# Interface mutations in a minibinder against a formate dehydrogenase subunit

The starting design is an 85-residue helical minibinder set against the gamma subunit of NAD-dependent formate dehydrogenase from *Celeribacter marinus*. The binding effects described here all come from predicted structures, and nothing has been measured.

Target: MSATDPTDDTLSRLIARHRDCEGPLLPILHDMMEAFGHIDEGTYPQLGRALGITRAEIHGVVSFYHDFKTRPNGHHTIKLCRAEACQSVGATETQSALFDRLGLTDFGTTPDGRITVEAVYCLGLCACGPAALVDTQPRGRVSAQSLATEVGA

Starting design: GRRRRRERKKLKKYLRTENPKVFKEFSEKELNAMIDFALELLSAGPSGRRRVFRKMKRFFAGSVLKYLLAQMFYYEVKRNRKILS

Here is the predicted structure of the unmutated complex.
Amino acid sequence: MSATDPTDDTLSRLIARHRDCEGPLLPILHDMMEAFGHIDEGTYPQLGRALGITRAEIHGVVSFYHDFKTRPNGHHTIKLCRAEACQSVGATETQSALFDRLGLTDFGTTPDGRITVEAVYCLGLCACGPAALVDTQPRGRVSAQSLATEVGA
Amino acid sequence: GRRRRRERKKLKKYLRTENPKVFKEFSEKELNAMIDFALELLSAGPSGRRRVFRKMKRFFAGSVLKYLLAQMFYYEVKRNRKILS
């Protein structure tokens, strides 16, 4: 994210536009929604540094406020639990099968940009493993098929 | 006055129906304060807004998240004045 052209960084301009107003987070987030159509979580480090708040606080605000999206419309994120307890019940096989089904070779975003698969740890669902989050919703006993069905793949 | 009381009732109803997490997580005192801060901010000039934001920060000093959510509520009402009509 920070490797983009610094003289033409749209996010930096949106932040600077509101730097002098009180409580600038929401005006900035609304401008980001207008400019990008969603609030990319990759922007949280830059936002947090500029505003003097934590990534967790930004996440809390964005998650709490229903009008914000963290992905484009139609996009889905699958977060696969990589905790050892989930691995003991087949999470690695589920991961491999999901990657094959989606055309991925590693964690990342599908070529058409619709589905992002990430690793996550410590979901608190290991008794129901393999565990995952689909867009923020916890799922237990997941398979590559069940996950692909949920995200329309 | 009477208009102000009506506006407080509308904002509280809005929070209960459209932001139930805020309604559940904030005490009655915190909800009333958040509503009053938003209404005060809507009528204030620039220096007045700075004073109200400082009061809000002191009031919600125990939770940065609650302070940020109170800011958001003000900006939501500012953007969507029909809540008050």

Binder helix 5 lies across the target's Leu26, Val61, Phe64 and Tyr65. Helix 2 also touches target Phe64, and helix 4 rests on target Glu22. Residues not labelled as the target's belong to the binder. Each mutant is built on, and compared with, the working design, meaning the best so far.

## 1. Lys21Leu/Phe53Asn

Lys21 rests on target Phe64, and Phe53 on target Glu22. The binder is changed by Lys21Leu/Phe53Asn, and what follows for predicted binding is impairment. No reliable pose emerges, so the cause is uncertain, though asparagine offers less packing surface than phenylalanine.

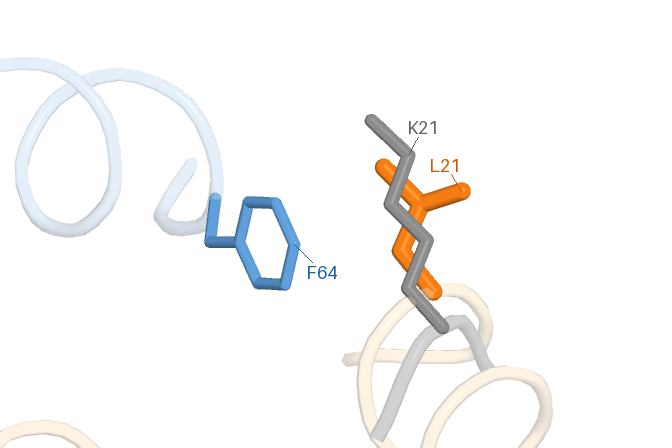
Lys21Leu beside target Phe64, with the old side chain gray, the new one orange and target residues blue. The close-ups each come from a single predicted structure, whose polar contacts are dashed; the text goes by what most predictions agree on, which may be fewer bonds.

## 2. Phe53Met/Gln71Arg/Arg79Ala

Phe53, Gln71 and Arg79 touch target Glu22, Gly23 and His30, respectively. There is reason to expect that these mutations make binding weaker. The mutant cannot be placed with confidence, but alanine is probably too short to reach the histidine.

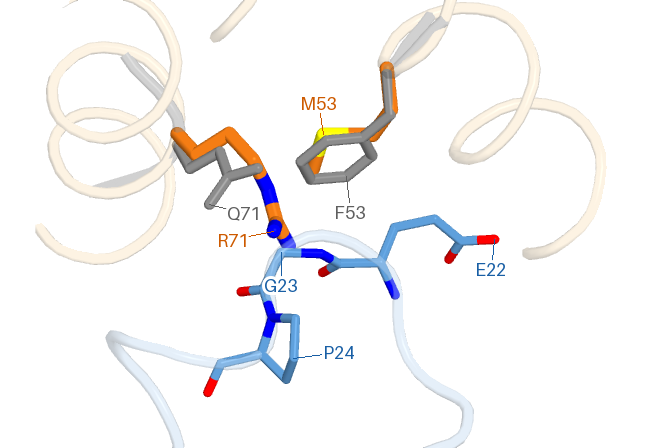
Gln71Arg and Phe53Met, overlaid on the earlier pose, near target Glu22, Gly23 and Pro24.

## 3. Leu69Met/Arg79Val

Leu69 lies against target Phe64, and Arg79 against target His30. Following Leu69Met/Arg79Val, the target is predicted to be bound less well than by the working design. The pose is uncertain, and shortening residue 79 is again a possible cause.

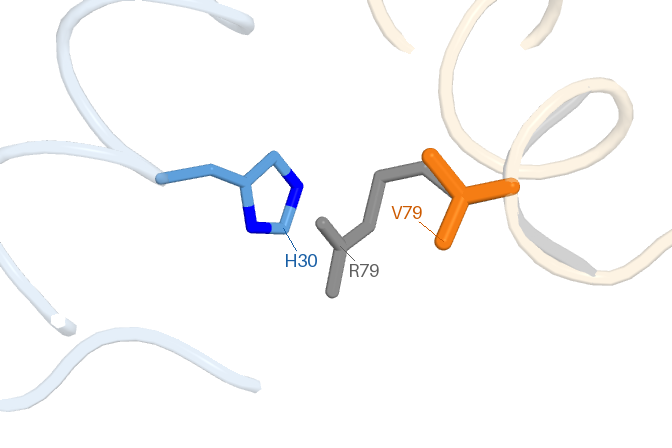
Arg79Val, overlaid on the earlier pose, beside target His30.

## 4. Leu68Tyr/Leu69Tyr

These leucines cover target Val61 and Phe64. Both become tyrosine, and the computed effect on binding is impairment. No dependable complex forms, perhaps because the larger rings crowd the middle of the interface.

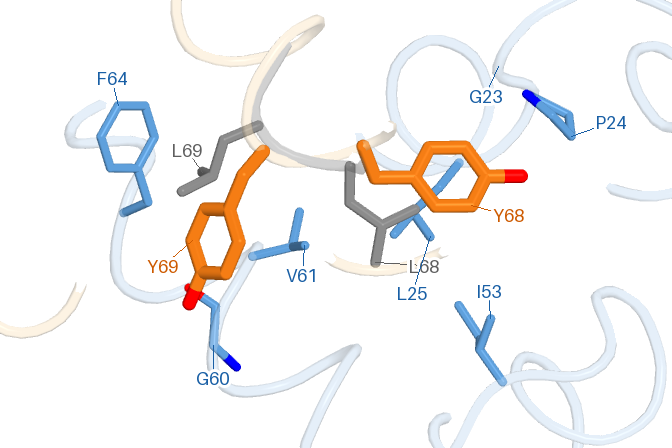
Leu68Tyr and Leu69Tyr near target Leu25, Ile53, Val61 and Phe64.

## 5. Glu18Asp/Leu68Phe/Met72Tyr

Glu18 grazes target His66, Leu68 meets target Val61, and Met72 spans target Leu26, Val61 and Tyr65. The three mutations are expected to weaken binding. The pose is unresolved, though added bulk on helix 5 may again be responsible.

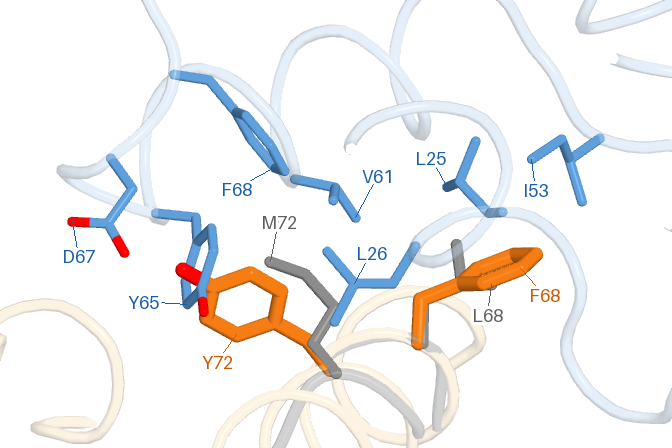
Met72Tyr and Leu68Phe, overlaid on the earlier pose, near target Leu26, Val61 and Tyr65.

## 6. Val22Met/Phe53Gln/Leu69Trp

Val22 and Leu69 share target Phe64, while Phe53 touches target Glu22. Following these mutations, the target is predicted to be bound less well. With no trustworthy pose, crowding around target Phe64 and loss of the ring at 53 both remain plausible causes.

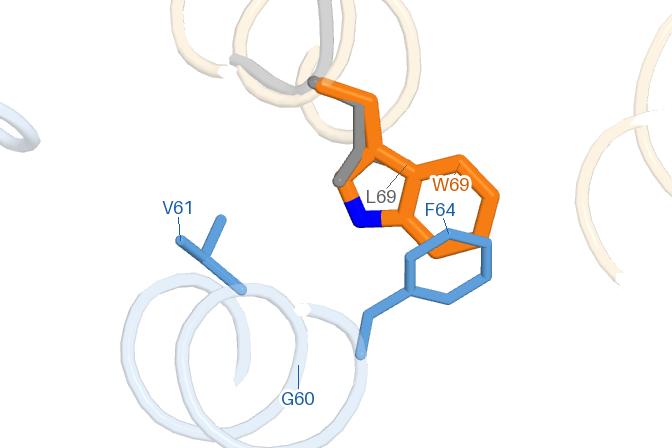
Leu69Trp, overlaid on the earlier pose, near target Gly60, Val61 and Phe64.

## 7. Arg50Lys/Val64Asn/Glu76Gln

Arg50 touches target Glu22, and Val64 target Glu57. Glu76 hydrogen-bonds to target Tyr65 and lies near the similarly charged target Asp67. With all three changed, what follows for predicted binding is enhancement, and this mutant becomes the working design.

Lys50 keeps its contact, Asn64 hydrogen-bonds to target Glu57, and Gln76 packs against target Tyr65 in place of the hydrogen bond. Elsewhere, Glu18 gains a hydrogen bond to target His66, and Leu68 reaches target Glu57. The gain probably reflects a polar partner for one target acid and less repulsion from another, although no mutation is tested alone.

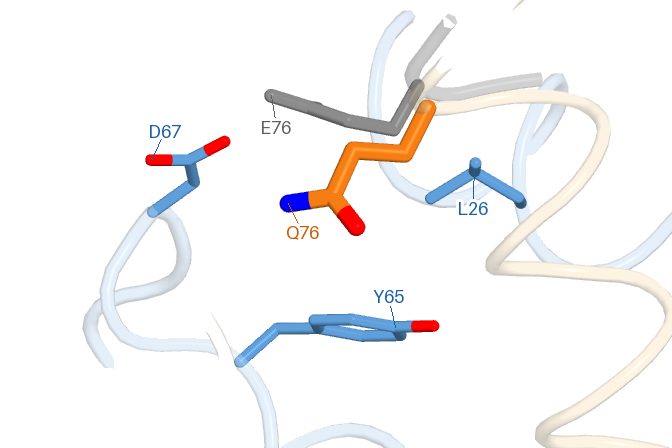
Glu76Gln beside target Leu26, Tyr65 and Asp67.

## 8. Glu18Leu/Leu68Val

Glu18 hydrogen-bonds to target His66, and Leu68 contacts target Ile53, Glu57 and Val61. There is reason to expect that this pair makes binding much weaker. No credible pose remains, but a leucine side chain cannot hydrogen-bond, and valine has a shorter reach than leucine.

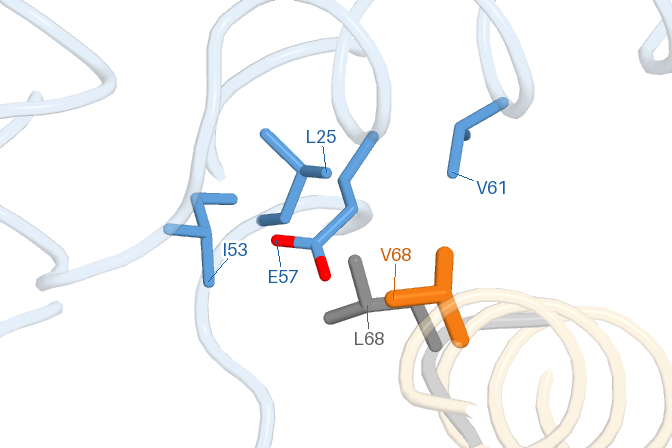
Leu68Val near target Leu25, Ile53, Glu57 and Val61.

## 9. Leu68Tyr/Tyr75Phe

Leu68 sits on target Ile53, Glu57 and Val61. Tyr75 covers target Gly23, Leu26 and Pro27 and hydrogen-bonds to the backbone of target Glu22. Following both mutations, the target is predicted to be bound far less well. The pose is unreliable, and either extra bulk at 68 or the missing hydroxyl at 75 could contribute.

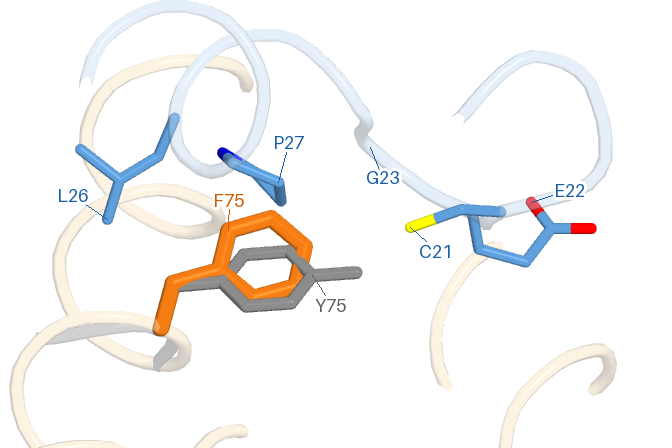
Tyr75Phe, overlaid on the earlier pose, near target Glu22, Leu26 and Pro27.

## 10. Thr17Val/Asn19Tyr

Thr17 has no lasting target contact, and Asn19, in a loop, touches target Tyr65. The binder is changed at both, and the modelled result is enhanced binding, so the pair is carried forward. Val17 makes no steady contact either, Tyr19 lies against target Tyr65, and Gln76 gains contact with target Leu26. Packing between the aromatic rings is a plausible explanation, though Val17 may help indirectly.

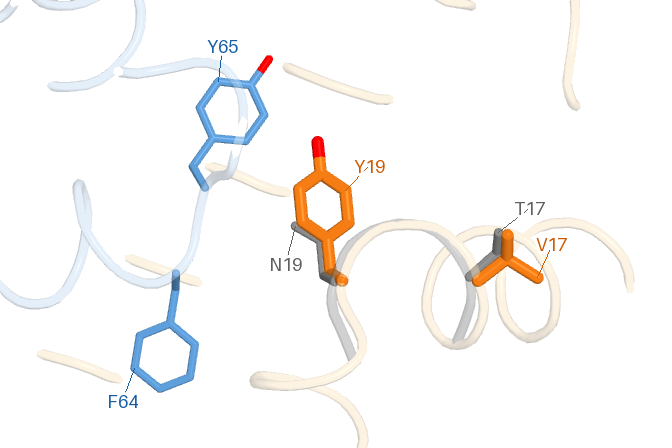
Asn19Tyr and Thr17Val, shown with target Phe64 and Tyr65.

## 11. Tyr19Phe/Leu65Ile/Gln71Glu

Tyr19, Leu65 and Gln71 touch target Tyr65, Gly60 and Gly23, respectively. These mutations are expected to make binding much weaker. Phe19 keeps its contact and Ile65 spreads to target Glu57 and Phe64, but Glu71 disengages. Lys50 and Phe53 leave target Glu22, and Tyr75 still touches it but loses its hydrogen bond. A new negative charge near this acidic loop may be pushing it away.

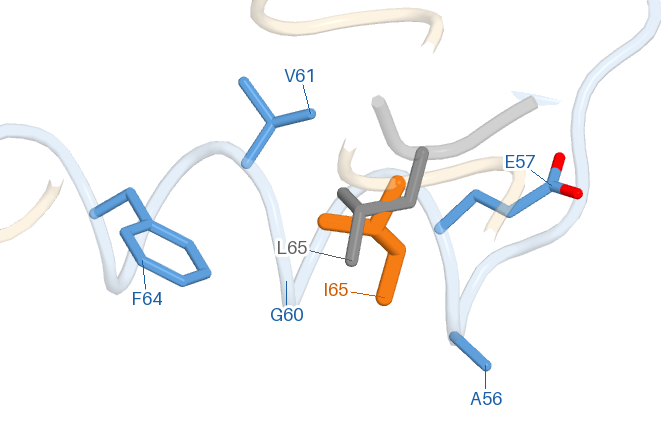
Leu65Ile near target Glu57, Gly60 and Phe64.

## 12. Asn32Asp/Met72Gly

Asn32 makes no steady target contact, while Met72 rests on target Leu26 and Tyr65. Following Asn32Asp/Met72Gly, the target is predicted to be bound far better, and this mutant becomes the working design.

Asp32 also lacks steady contact, and Gly72 only brushes the methionine's former partners, so the contacts do not explain the gain. Removing the side chain may let helix 5 settle closer, consistent with the poorer prediction for the Met72Tyr-containing mutant. A contribution from Asp32 cannot be excluded.

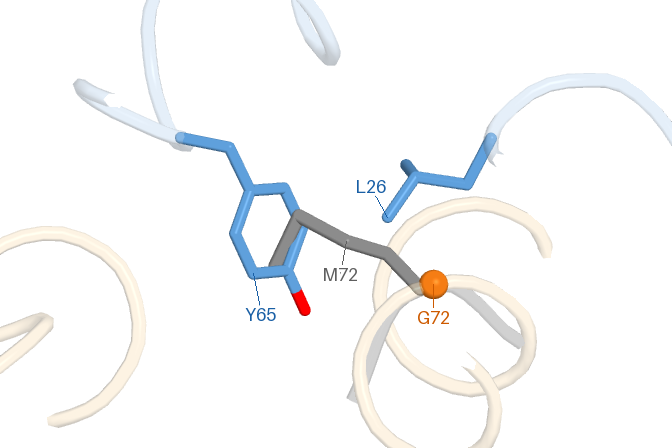
Met72Gly beside target Leu26 and Tyr65.

## 13. Leu68Ile/Arg79His

Leu68 contacts target Ile53, Glu57 and Val61, and Arg79 reaches target His30. Both are replaced, and what follows for computed binding is severe impairment. Ile68 keeps the same partners and Leu65 gains target Glu57, but His79 disengages and Lys50 leaves target Glu22. Position 79 may need arginine's length, or isoleucine's branching may fit poorly.

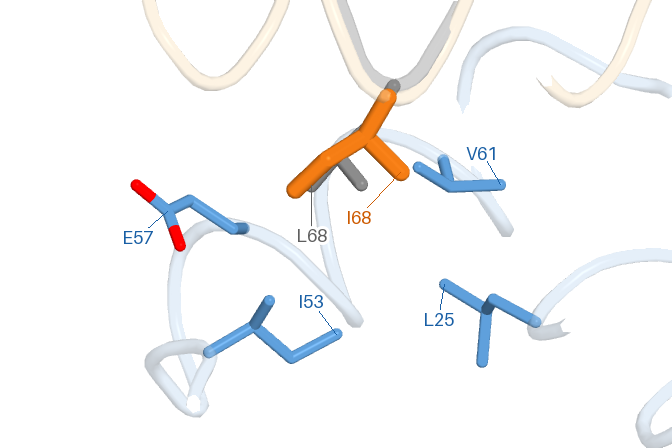
Leu68Ile near target Leu25, Ile53, Glu57 and Val61.

## 14. Gln71Arg/Tyr75Arg

Gln71 touches target Gly23. Tyr75 lies on target Cys21, Leu26 and Pro27 and hydrogen-bonds to the target Glu22 backbone. There is reason to expect that two arginines here make binding much weaker.

Both keep most of these contacts, including the hydrogen bond, but Arg75 misses target Cys21. Tyr19, Val22 and Lys50 lose contact with target Asp67, Tyr65 and Glu22, respectively. The hydrogen bond alone appears insufficient to replace tyrosine.

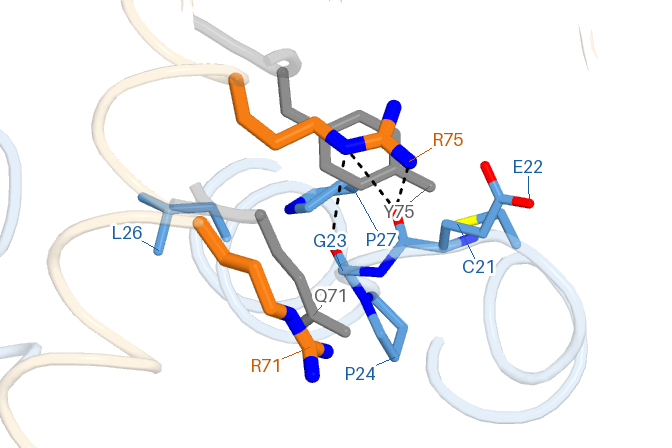
Tyr75Arg and Gln71Arg near target Cys21, Glu22, Gly23, Leu26 and Pro27.

## 15. Leu68Val/Tyr75Asp

Leu68 again starts on target Ile53, Glu57 and Val61, and Tyr75 on target Cys21, Glu22, Leu26 and Pro27. Following these mutations, the target is predicted to be bound far less well. Val68 retains only target Val61, and Asp75 only target Leu26 and Pro27. Leu65 gains target Glu57, while Lys50 loses target Glu22. Both replacements seem too short, and aspartate puts charge against nonpolar residues.

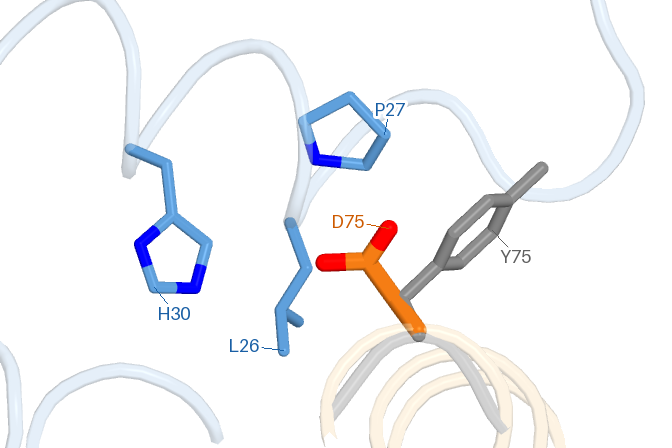
Tyr75Asp, with the old binder overlaid on the new pose, near target Leu26, Pro27 and His30.

## 16. Phe53Tyr/Gln76Met

Phe53 touches target Glu22. Gln76 lies against target Leu26 and Tyr65 and hydrogen-bonds to target His30 and Asp67. Changing both has essentially no net effect on predicted binding, and the working design is retained.

Tyr53 adds target Gly23, while Met76 trades hydrogen bonds for packing on target Tyr65, Asp67 and Phe68. Leu68 reaches target Leu25, and target His30 gains contact with Tyr75 and a hydrogen bond from Arg79. However, Gln71 leaves target Gly23, and Tyr75 loses its hydrogen bond. Gains and losses presumably cancel.

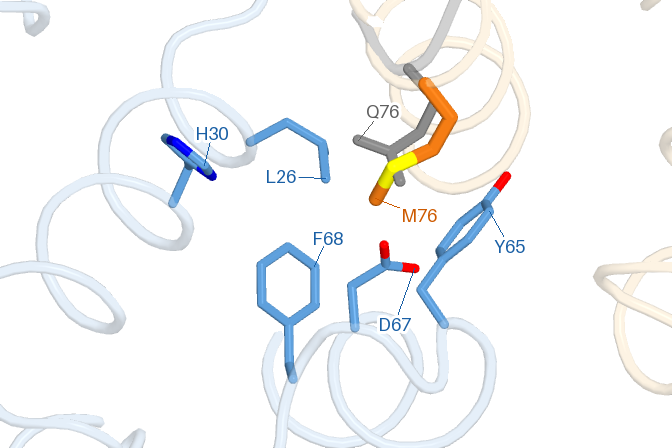
Gln76Met near target Leu26, His30, Tyr65, Asp67 and Phe68.

## Final design and the target's preferences

The best design is mutant 12, which carries Thr17Val/Asn19Tyr/Asn32Asp/Arg50Lys/Val64Asn/Met72Gly/Glu76Gln. Its interface is modelled with confidence, and it is predicted to bind far better than the starting design.

Final design: GRRRRRERKKLKKYLRVEYPKVFKEFSEKELDAMIDFALELLSAGPSGRKRVFRKMKRFFAGSNLKYLLAQGFYYQVKRNRKILS

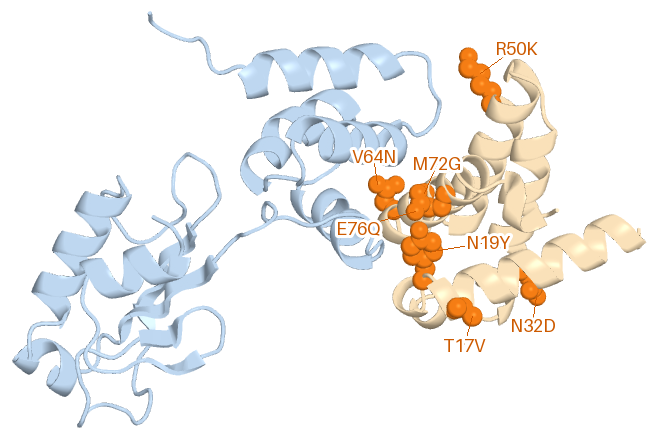
The final complex, with the target pale blue, the binder pale orange and side chains that differ from the start as orange spheres.

Because mutations came in groups, preferences at single positions are inferences. On helix 5, the predictions favor leucines at 68 and 69 over target Ile53, Val61 and Phe64, minimal bulk at 72, and tyrosine at 75 against target Leu26 and Pro27. They favor uncharged side chains near the target's acids: asparagine at 64 for target Glu57, glutamine at 71 near target Glu22, and glutamine or methionine at 76 near target Asp67.

Around this core, they favor Glu18 and Tyr19 against target residues 65 to 67, Lys50 and an aromatic residue at 53 against target Glu22, and the long Arg79 against target His30. They disfavor large rings at 68, 69 and 72, valine or isoleucine at 68, charge at 71 or 75, shorter side chains at 79, and changes that pull the binder away from target Glu22.